Engineer: The target is a LuxR-family regulatory protein from Mycobacteriales: MSTTLNHLLHRPHAPRPRITAATAALQAPVARPALIRPTLSAREIEVLLRWLHCDSKSAVAADMYLSLGTVNTHLARIRAKYAQVGRAAPTKAALVARAVQDGLISIDEL

The starting antibody Fv is: VH: QVQLVQSGAEVKKPGASVKVSCKAFGYTFTSSFIHWVRQAPGQGLEWVGWILPSNGDTGYAQKFQGRVTMTRDTSISTAYMELSRLRSDDTAVYYCARLDVTMPQSAIWGQGTMVTVSS VL: DIQMTQSPSSVSASVGDRVTIACRASESVLEVLNWYQQRPGKAPQLLIYAASNLQSGVPSRFSGSGSGTDFTLTINSLQPEDFATYYCQQLFSDPITFGGGTKLEIK

This is the structural model for those sequences.
Amino acid sequence: MSTTLNHLLHRPHAPRPRITAATAALQAPVARPALIRPTLSAREIEVLLRWLHCDSKSAVAADMYLSLGTVNTHLARIRAKYAQVGRAAPTKAALVARAVQDGLISIDEL
Amino acid sequence: QVQLVQSGAEVKKPGASVKVSCKAFGYTFTSSFIHWVRQAPGQGLEWVGWILPSNGDTGYAQKFQGRVTMTRDTSISTAYMELSRLRSDDTAVYYCARLDVTMPQSAIWGQGTMVTVSS
Amino acid sequence: DIQMTQSPSSVSASVGDRVTIACRASESVLEVLNWYQQRPGKAPQLLIYAASNLQSGVPSRFSGSGSGTDFTLTINSLQPEDFATYYCQQLFSDPITFGGGTKLEIK
């Protein structure tokens, strides 16, 4: 149990004397390559954000005054568009990651 | 009260640019899209584009791509639409609107800004 | 682009009449369809959202129906203040598009 949890919480545990050079390198600014963003419609972004903040698709549908079928149609289009730019998001967790990366939502809002 | 208040009427010559402002009151500016819609005299409504104030993302109608720029300043809850290389058929009332169907206070329209382009 | 076709382009009717305005989309917009009323010199005002939901403060004589491609706005018992132009609008996909409008004139 504890060994499995330690693997899930993996961060290199470097001794403090060794950290001086490695910590400076980790603190240095890192240039990140630009991610290709899919072209989402305003409606798709609205559905995505409500889905990320709801426990179920039925709750999204009720909250948005839309049918469940309409919600599912938009989610399918969103996933297809992410796949089209090489950033497939087959799970809700993957969609959360994509939304944070694209600035649609901040991690503090989740 | 929730409202959108736009800048005043503009008169421009062909080839100039115009920048219209839209200030939001009474709701969280970054929570909703701002759409821009225009209406030429005696004509119907034409969508120009949207901006998402939280991150500055935009989507423009193909007709305006390359001539329109939408920006925002979240510190003063204000959206902007700039249209360049104006021509006489750009004469219209320009509206900003919150058109998000998911909001119970739903569509809120600014009062409109008349832009007249005369040679 | 999804084209929105409204009919009729204008209608003349008497107070108390029932008026029906049609809106047809060139491809399905599901129920993601709004109706607006625009009085002369004013910004559009939302009447109906998501095809059939009445906006708060709108009189119950207004109703909307339809899904997919065919939508209807109905005004029961027409009142003098209903003189205006009416627009449908799809929000299903970009670009957002409007119908050409229906001008309602009171006899």
């Amino acid at each position: 149990m504890s060994t499995t949890l330690n693997h899930l919480l993996h961060r290199p545990h470097a001794p403090r004397p060794r950290i001086t050079a490695a910590t400076a390198a980790l603190q240095a600014p890192v240039a990140r390559p630009a991610l290709i963003r899919p072209t989402l419609s305003a409606r798709e972004i609205e559905v995505l954000l409500r889905w990320l903040h709801c426990d179920s698709k039925s709750a999204v549908a009720a909250d948005m005054y839309l049918s469940l079928g309409t919600v599912n149609t938009h989610l399918a289009r969103i996933r297809a568009k992410y796949a089209q730019v090489g950033r497939a998001a087959p799970t809700k967790a993957a969609l959360v990651a994509r939304a944070v990366q694209d600035g649609l939502i901040s991690i503090d809002e989740l | 009260q929730v409202q959108l208040v736009q800048s005043g009427a503009e008169v421009k010559k062909p080839g100039a640019s115009v920048k219209v402002s839209c200030k939001a009151f009474g709701y969280t500016f970054t929570s909703s899209f701002i759409h821009w819609v225009r209406q030429a005299p005696g004509q119907g409504l034409e969508w120009v584009g949207w901006i998402l104030p939280s991150n500055g993302d935009t989507g423009y109608a193909q007709k305006f791509q390359g001539r329109v720029t939408m920006t925002r300043d979240t510190s003063i809850s204000t959206a902007y639409m700039e249209l360049s290389r104006l021509r006489s058929d750009d004469t219209a009332v320009y509206y900003c609107a919150r058109l998000d169907v998911t909001m119970p206070q739903s569509a809120i329209w600014g009062q409109g800004t008349m832009v007249t382009v005369s040679s | 682009d999804i084209q929105m076709t409204q009919s009729p382009s204008s209608v003349s009717a008497s107070v108390g009449d029932r008026v029906t305005i049609a809106c047809r989309a060139s491809e399905s917009v599901l129920e993601v369809l709004n109706w607006y009323q625009q009085r002369p010199g004013k910004a559009p005002q939302l009447l109906i959202y998501a095809a059939s939901n009445l906006q708060s403060g709108v009189p119950s004589r207004f109703s909307g129906s339809g899904s997919g491609t065919d939508f209807t706005l109905t005004i029961n018992s027409l009142q003098p203040e209903d003189f205006a132009t009416y627009y449908c609008q799809q929000l299903f996909s970009d670009p957002i598009t409007f119908g050409g409008g229906t001008k309602l004139e009171i006899k």

What is the site like?

Analyst: It spans helical residues, including Ala42, Arg43, Ile45, Glu46, Met64, Thr70 and His74, and loop residues such as Arg37, Ser41, Tyr65 and Leu104. Binder residues carry HC or LC for heavy or light chain; unprefixed residues are the target's. Numbering is sequential along each chain. All structures and outcomes here are computed predictions about the interface, not measurements.

Engineer: The start has no reliable pose to read contacts from. Imagine it with HC Leu52→Val and HC Asn55→His, both in CDR-H2. How would affinity compare?

Analyst: Predicted affinity is lower. This variant cannot be placed reliably either, so contacts offer no explanation. The start remains the current lead.

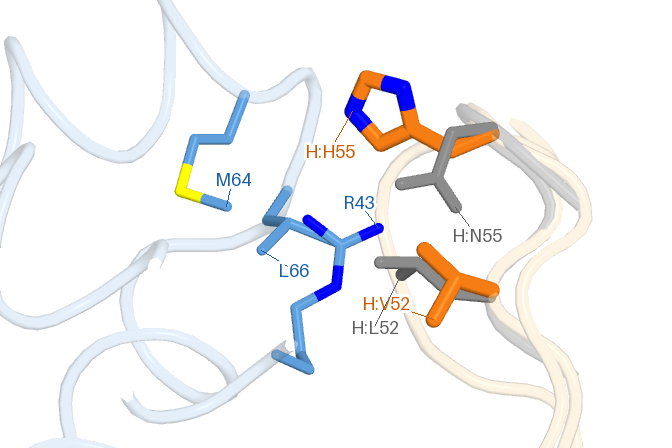
HC Leu52→Val and HC Asn55→His near Arg43, Met64 and Leu66, with the old binder laid onto the new pose, old side chains gray, new ones orange and target residues blue. Only one of the repeated predictions is pictured each time, with dashes for its possible hydrogen bonds; the description keeps to bonds found in a majority of the models.

Engineer: Would HC Val101→Gly, at a CDR-H3 position whose contacts are likewise unknown, hurt the binder's grip?

Analyst: No, predicted binding improves greatly, and this becomes the current lead. A credible pose emerges, although HC Gly101 makes no consistent contact. Losing the branched side chain may relieve crowding or let the loop bend to fit.

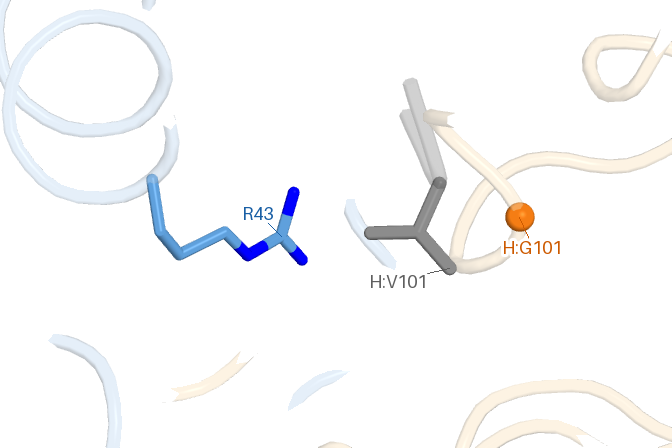
HC Val101→Gly with target Arg43.

Engineer: In CDR-L1, LC Glu31 packs against Leu66 and Thr70 and hydrogen-bonds to Thr70 and to Ser67's side chain and backbone. Framework LC Tyr49 rests on Tyr65. Will the target be bound less tightly after LC Glu31→Ser with LC Tyr49→Val?

Analyst: Yes, far less tightly in the prediction. LC Ser31 has no lasting contact, and LC Val49 only grazes Tyr65. Both seem too short for their partners, though their effects cannot be separated.

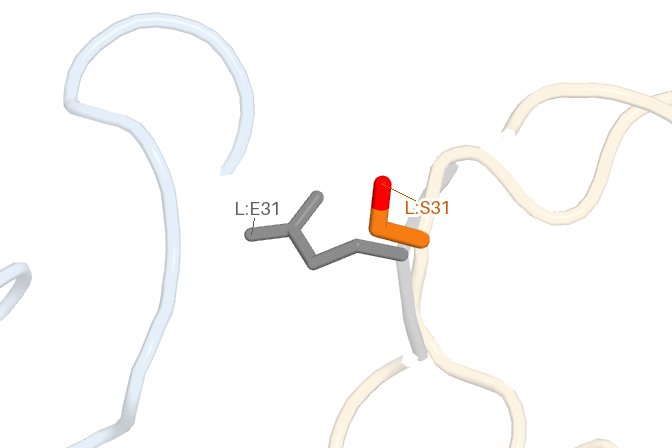
LC Glu31→Ser, with the old binder laid onto the new pose and no target residue close enough to draw.

Engineer: HC Leu52 only brushes Ile45 and Leu104. Is HC Leu52→Arg better, worse or a tie?

Analyst: Better, as modelled, and it joins the current lead. HC Arg52 hydrogen-bonds to the Leu104 backbone, while HC Asn55 stops packing against Gly103. A long hydrogen-bond donor probably suits this loop's accessible backbone better than a hydrophobic side chain does.

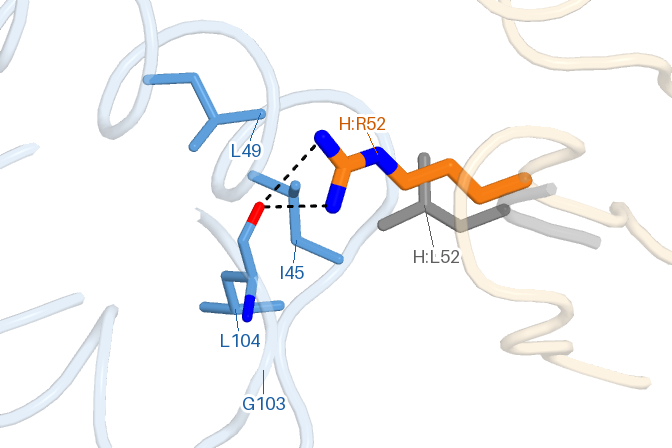
HC Leu52→Arg with target Ile45, Leu49, Gly103 and Leu104.

Engineer: HC Gly101 has no regular partner, while LC Glu31 engages Leu66, Ser67 and Thr70. How would affinity compare with HC Gly101→Leu and LC Glu31→Asn?

Analyst: It is predicted to be much lower. HC Leu101 packs against Arg43 and Glu46, its backbone hydrogen-bonding to Glu46, and the LC Phe92 backbone gains a bond to His74. But LC Asn31 keeps only the Thr70 hydrogen bond. That loss, strain in CDR-H3, or both may outweigh the gains.

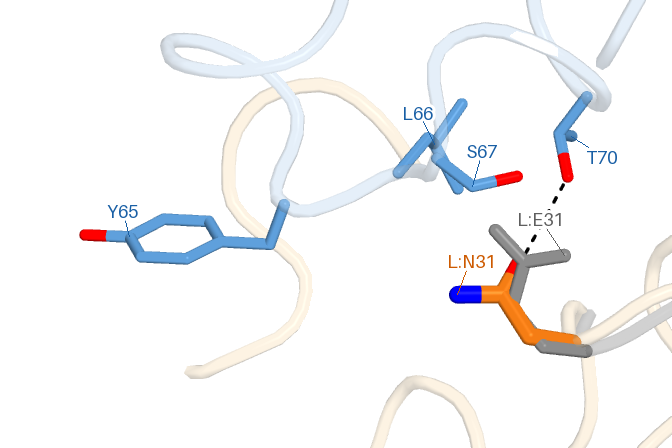
LC Glu31→Asn with target Tyr65, Leu66, Ser67 and Thr70.

Engineer: HC Trp50, in CDR-H2, lies against Ala42 and Ile45. Would HC Trp50→Asn hurt the grip?

Analyst: Yes, computed binding weakens sharply, and the pose becomes uncertain. The broad indole ring likely covers this hydrophobic patch of helix in a way a small polar amide cannot.

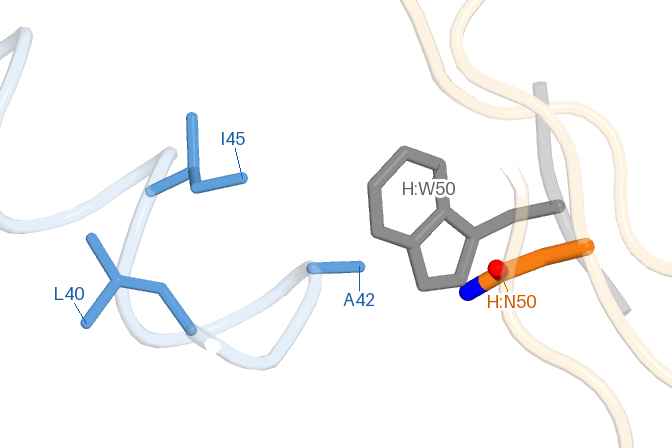
HC Trp50→Asn with target Leu40, Ala42 and Ile45.

Engineer: HC Phe33, in CDR-H1, presses on Ala42, Ile45 and Glu46, and HC Gly101 still lacks a partner. Will binding be looser after HC Phe33→Met with HC Gly101→Ile?

Analyst: Yes, it is predicted to be far looser, with no dependable pose. Losing the flat ring could spoil the packing, and isoleucine restores valine's branching at HC position 101. Either could be responsible.

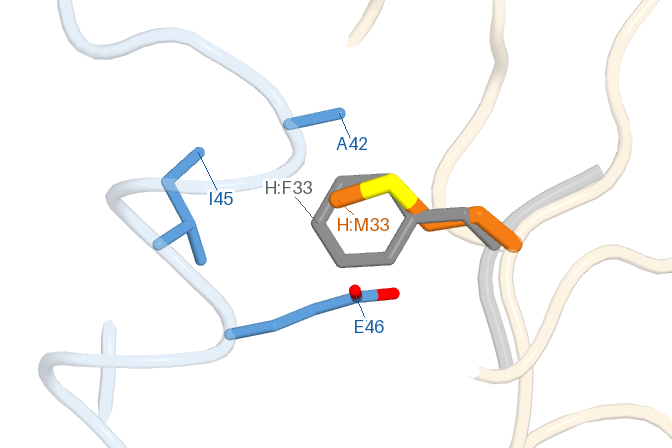
HC Phe33→Met with target Ala42, Ile45 and Glu46.

Engineer: HC Thr102, in CDR-H3, skims Arg43, Met64 and Tyr65, and LC Glu31 holds Leu66, Ser67 and Thr70. How would you tag HC Thr102→Val with LC Glu31→Asn: better, worse or tie?

Analyst: Worse, by a large predicted margin. HC Val102 packs against Glu46, Arg50 and Met64, the HC Gly101 backbone bonds to Glu46, and HC Gln105 replaces HC Pro104 on Tyr65. LC Asn31, however, makes only glancing contacts. Its lost hydrogen bonds are a plausible cause, though this trial does not isolate them.

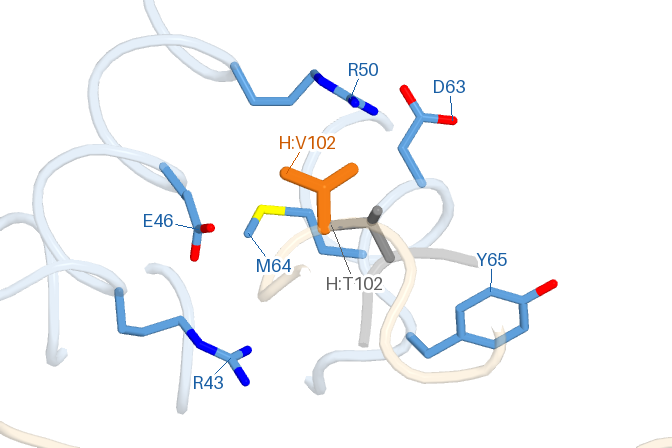
HC Thr102→Val with target Arg43, Glu46, Arg50, Asp63, Met64 and Tyr65.

Engineer: LC Asp94, in CDR-L3, sits against Ser41. Imagine changing only LC Asp94→Asn. How would affinity compare?

Analyst: Expected affinity is far lower, and the binder can no longer be placed with confidence. The two residues are similar in size, so charge probably matters. A carboxylate may suit the start of the helix at Ala42, where backbone NH groups typically lack partners.

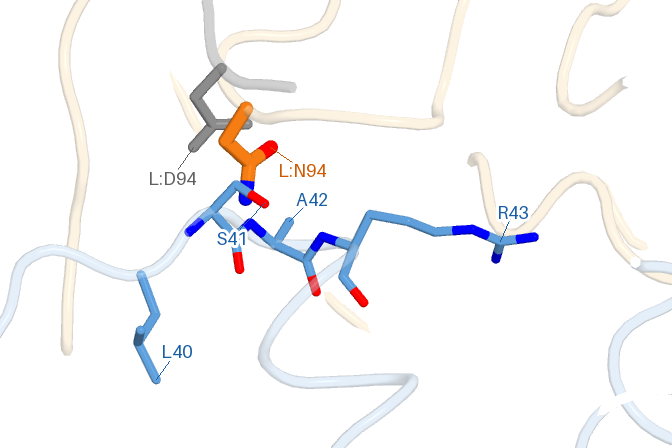
LC Asp94→Asn laid onto the earlier design's pose, with target Leu40, Ser41, Ala42 and Arg43.

Engineer: HC Arg52 bonds to the Leu104 backbone, and HC Gly101 touches nothing consistently. Would HC Arg52→Lys with HC Gly101→Leu weaken the hold?

Analyst: Yes, severely, according to the prediction. HC Lys52 loses that bond and merely brushes Ile45, Leu49 and Leu104. HC Leu101 packs against Arg43, and HC Thr102 against Glu46. Positive charge alone may not replace arginine's geometry, and leucine may also hamper the loop.

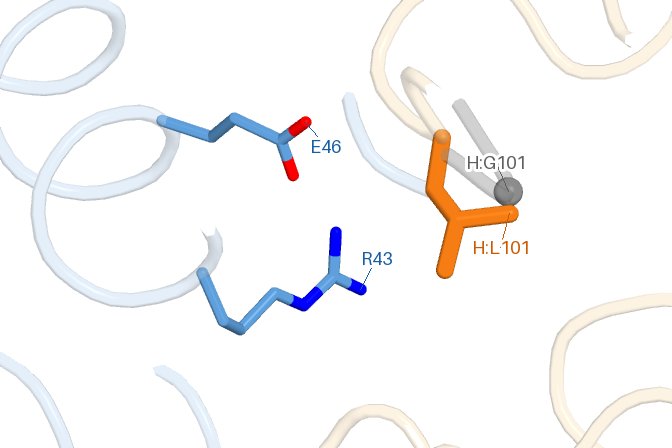
HC Gly101→Leu with target Arg43 and Glu46.

Engineer: HC Gln105, in CDR-H3, has no stable contact, while LC Leu30, in CDR-L1, leans on Thr70 and Thr73. Will the target be held less tightly after HC Gln105→Pro with LC Leu30→Gly?

Analyst: No, more tightly as modelled, so both substitutions enter the current lead. HC Pro105 takes over Tyr65 from HC Pro104, and LC Gly30 just grazes Thr70. LC Glu31 shifts its packing from Thr70 to Ser67, while LC Phe92 moves from Thr73 to Thr70 and bonds to His74 through its backbone. Proline may steady CDR-H3, or glycine may let the light chain settle.

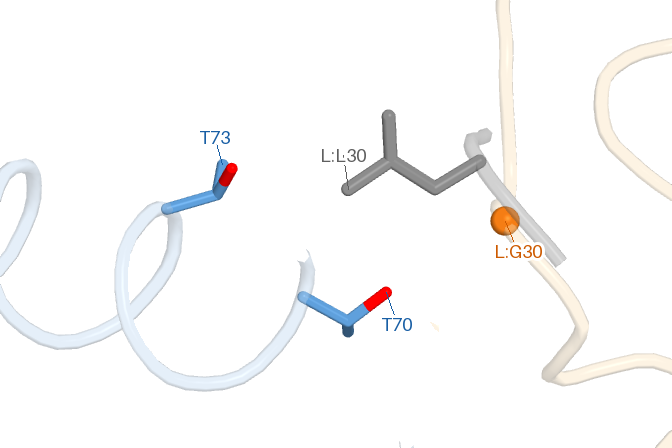
LC Leu30→Gly with target Thr70 and Thr73.

Engineer: HC Gly101 now lightly touches Arg43 and Met64. LC Asp94 rests on Ser41 and hydrogen-bonds to the Ala42 backbone. Is HC Gly101→Leu with LC Asp94→Val better, worse or a tie?

Analyst: Far worse in the prediction, with no trustworthy pose. Valine's side chain cannot make that hydrogen bond, and leucine may crowd or stiffen CDR-H3. Both readings fit the earlier trials.

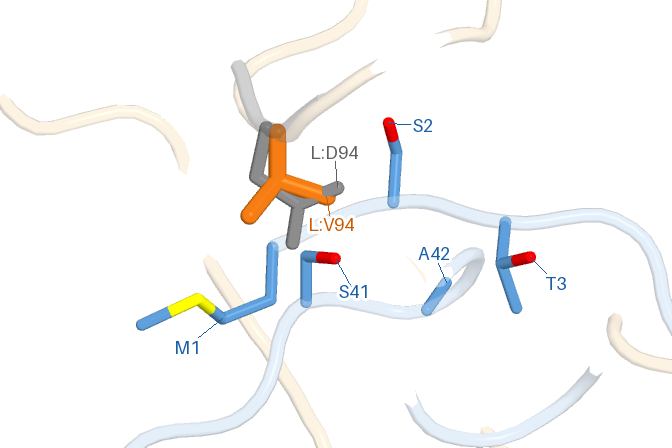
LC Asp94→Val laid onto the earlier design's pose, with target Met1, Ser2, Thr3, Ser41 and Ala42.

Engineer: HC Asp57, in CDR-H2, forms a salt bridge with Arg37. How would a version differing only by HC Asp57→Thr compare?

Analyst: Its predicted affinity is lower. Neutral HC Thr57 has no persistent contact, so the missing charge pair is the likely cost.

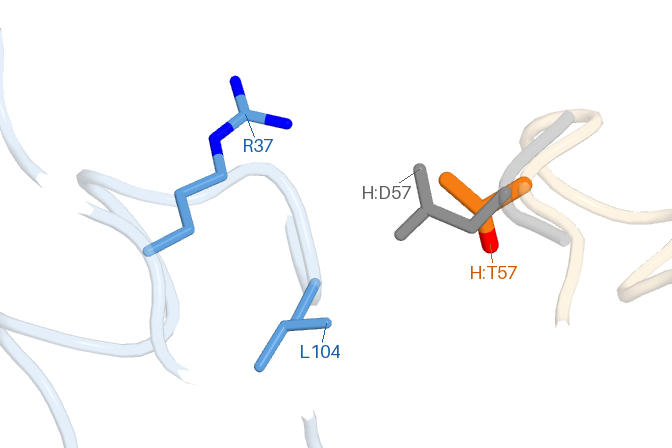
HC Asp57→Thr with target Arg37 and Leu104.

Engineer: HC Asp100, in CDR-H3, lies near the similarly charged Glu46, and LC Leu91, in CDR-L3, brushes Arg43. Would HC Asp100→Ser with LC Leu91→Glu hurt the grip?

Analyst: No, predicted binding improves, and both join the current lead. The pose shifts, and HC Pro104 regains Tyr65. Both new residues only graze Arg43, with no salt bridge from LC Glu91. Relieving repulsion with Glu46 is a reasonable explanation, but neither substitution appears alone.

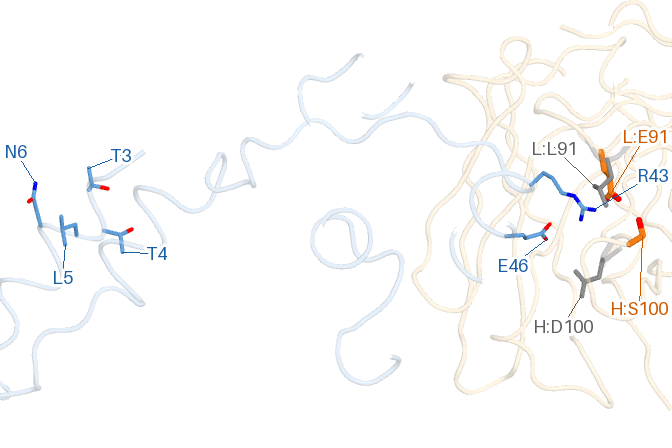
HC Asp100→Ser and LC Leu91→Glu with target Arg43, Glu46 and Thr3 through Asn6.

Engineer: LC Ala50, in CDR-L2, just reaches Tyr65. Will binding be less tight after LC Ala50→Pro?

Analyst: No, it is expected to be about equally tight. LC Pro50 touches Tyr65 just as faintly, which suggests a peripheral position. The current lead keeps its alanine.

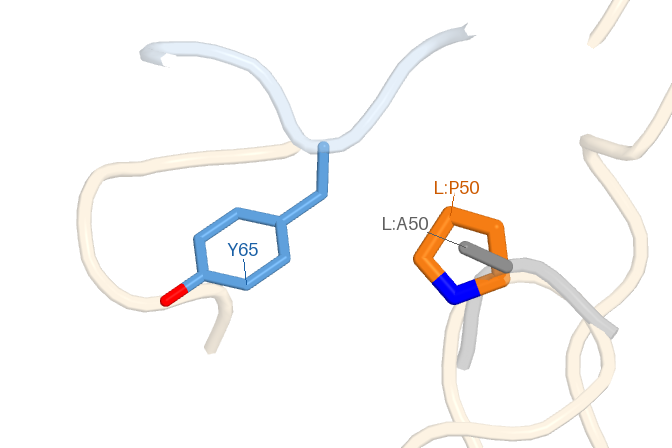
LC Ala50→Pro with target Tyr65.

Engineer: Which design ranks highest overall?

Analyst: The one carrying HC Leu52→Arg, HC Asp100→Ser, HC Val101→Gly, HC Gln105→Pro, LC Leu30→Gly and LC Leu91→Glu. It ranks far above the start and has a confidently predicted interface. Its sequence is: VH: QVQLVQSGAEVKKPGASVKVSCKAFGYTFTSSFIHWVRQAPGQGLEWVGWIRPSNGDTGYAQKFQGRVTMTRDTSISTAYMELSRLRSDDTAVYYCARLSGTMPPSAIWGQGTMVTVSS VL: DIQMTQSPSSVSASVGDRVTIACRASESVGEVLNWYQQRPGKAPQLLIYAASNLQSGVPSRFSGSGSGTDFTLTINSLQPEDFATYYCQQEFSDPITFGGGTKLEIK

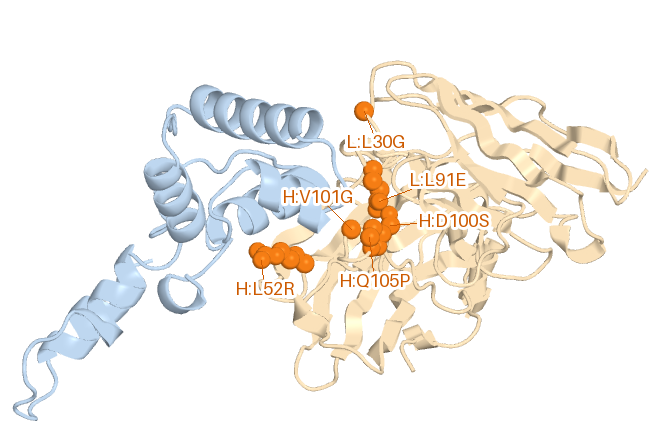
The whole final complex, with the target pale blue, the binder pale orange and side chains that differ from the start as orange spheres.

Engineer: What does this target want from a binder?

Analyst: The predictions favor aromatic cover over Ala42 and Ile45, from HC Trp50 and probably HC Phe33. They favor well-placed polar partners: LC Asp94 at Ser41 and Ala42, HC Asp57 opposite Arg37, and HC Arg52 reaching the Leu104 backbone. Paired substitutions also suggest keeping a long hydrogen-bond acceptor, LC Glu31, at Ser67 and Thr70. In the final model, the rings of LC Tyr49, HC Pro104 and HC Pro105 gather around Tyr65, HC Met103 covers Arg50, Asp63 and Met64, and LC Phe92 meets Thr70 and His74.

The predictions favor glycine at HC position 101, and argue against bulk there, against shrinking the aromatics and against neutralizing the contacting acids. An acid beside Glu46 is probably best avoided too. Extra contacts are a poor guide by themselves, since several variants gain packing yet rank far lower.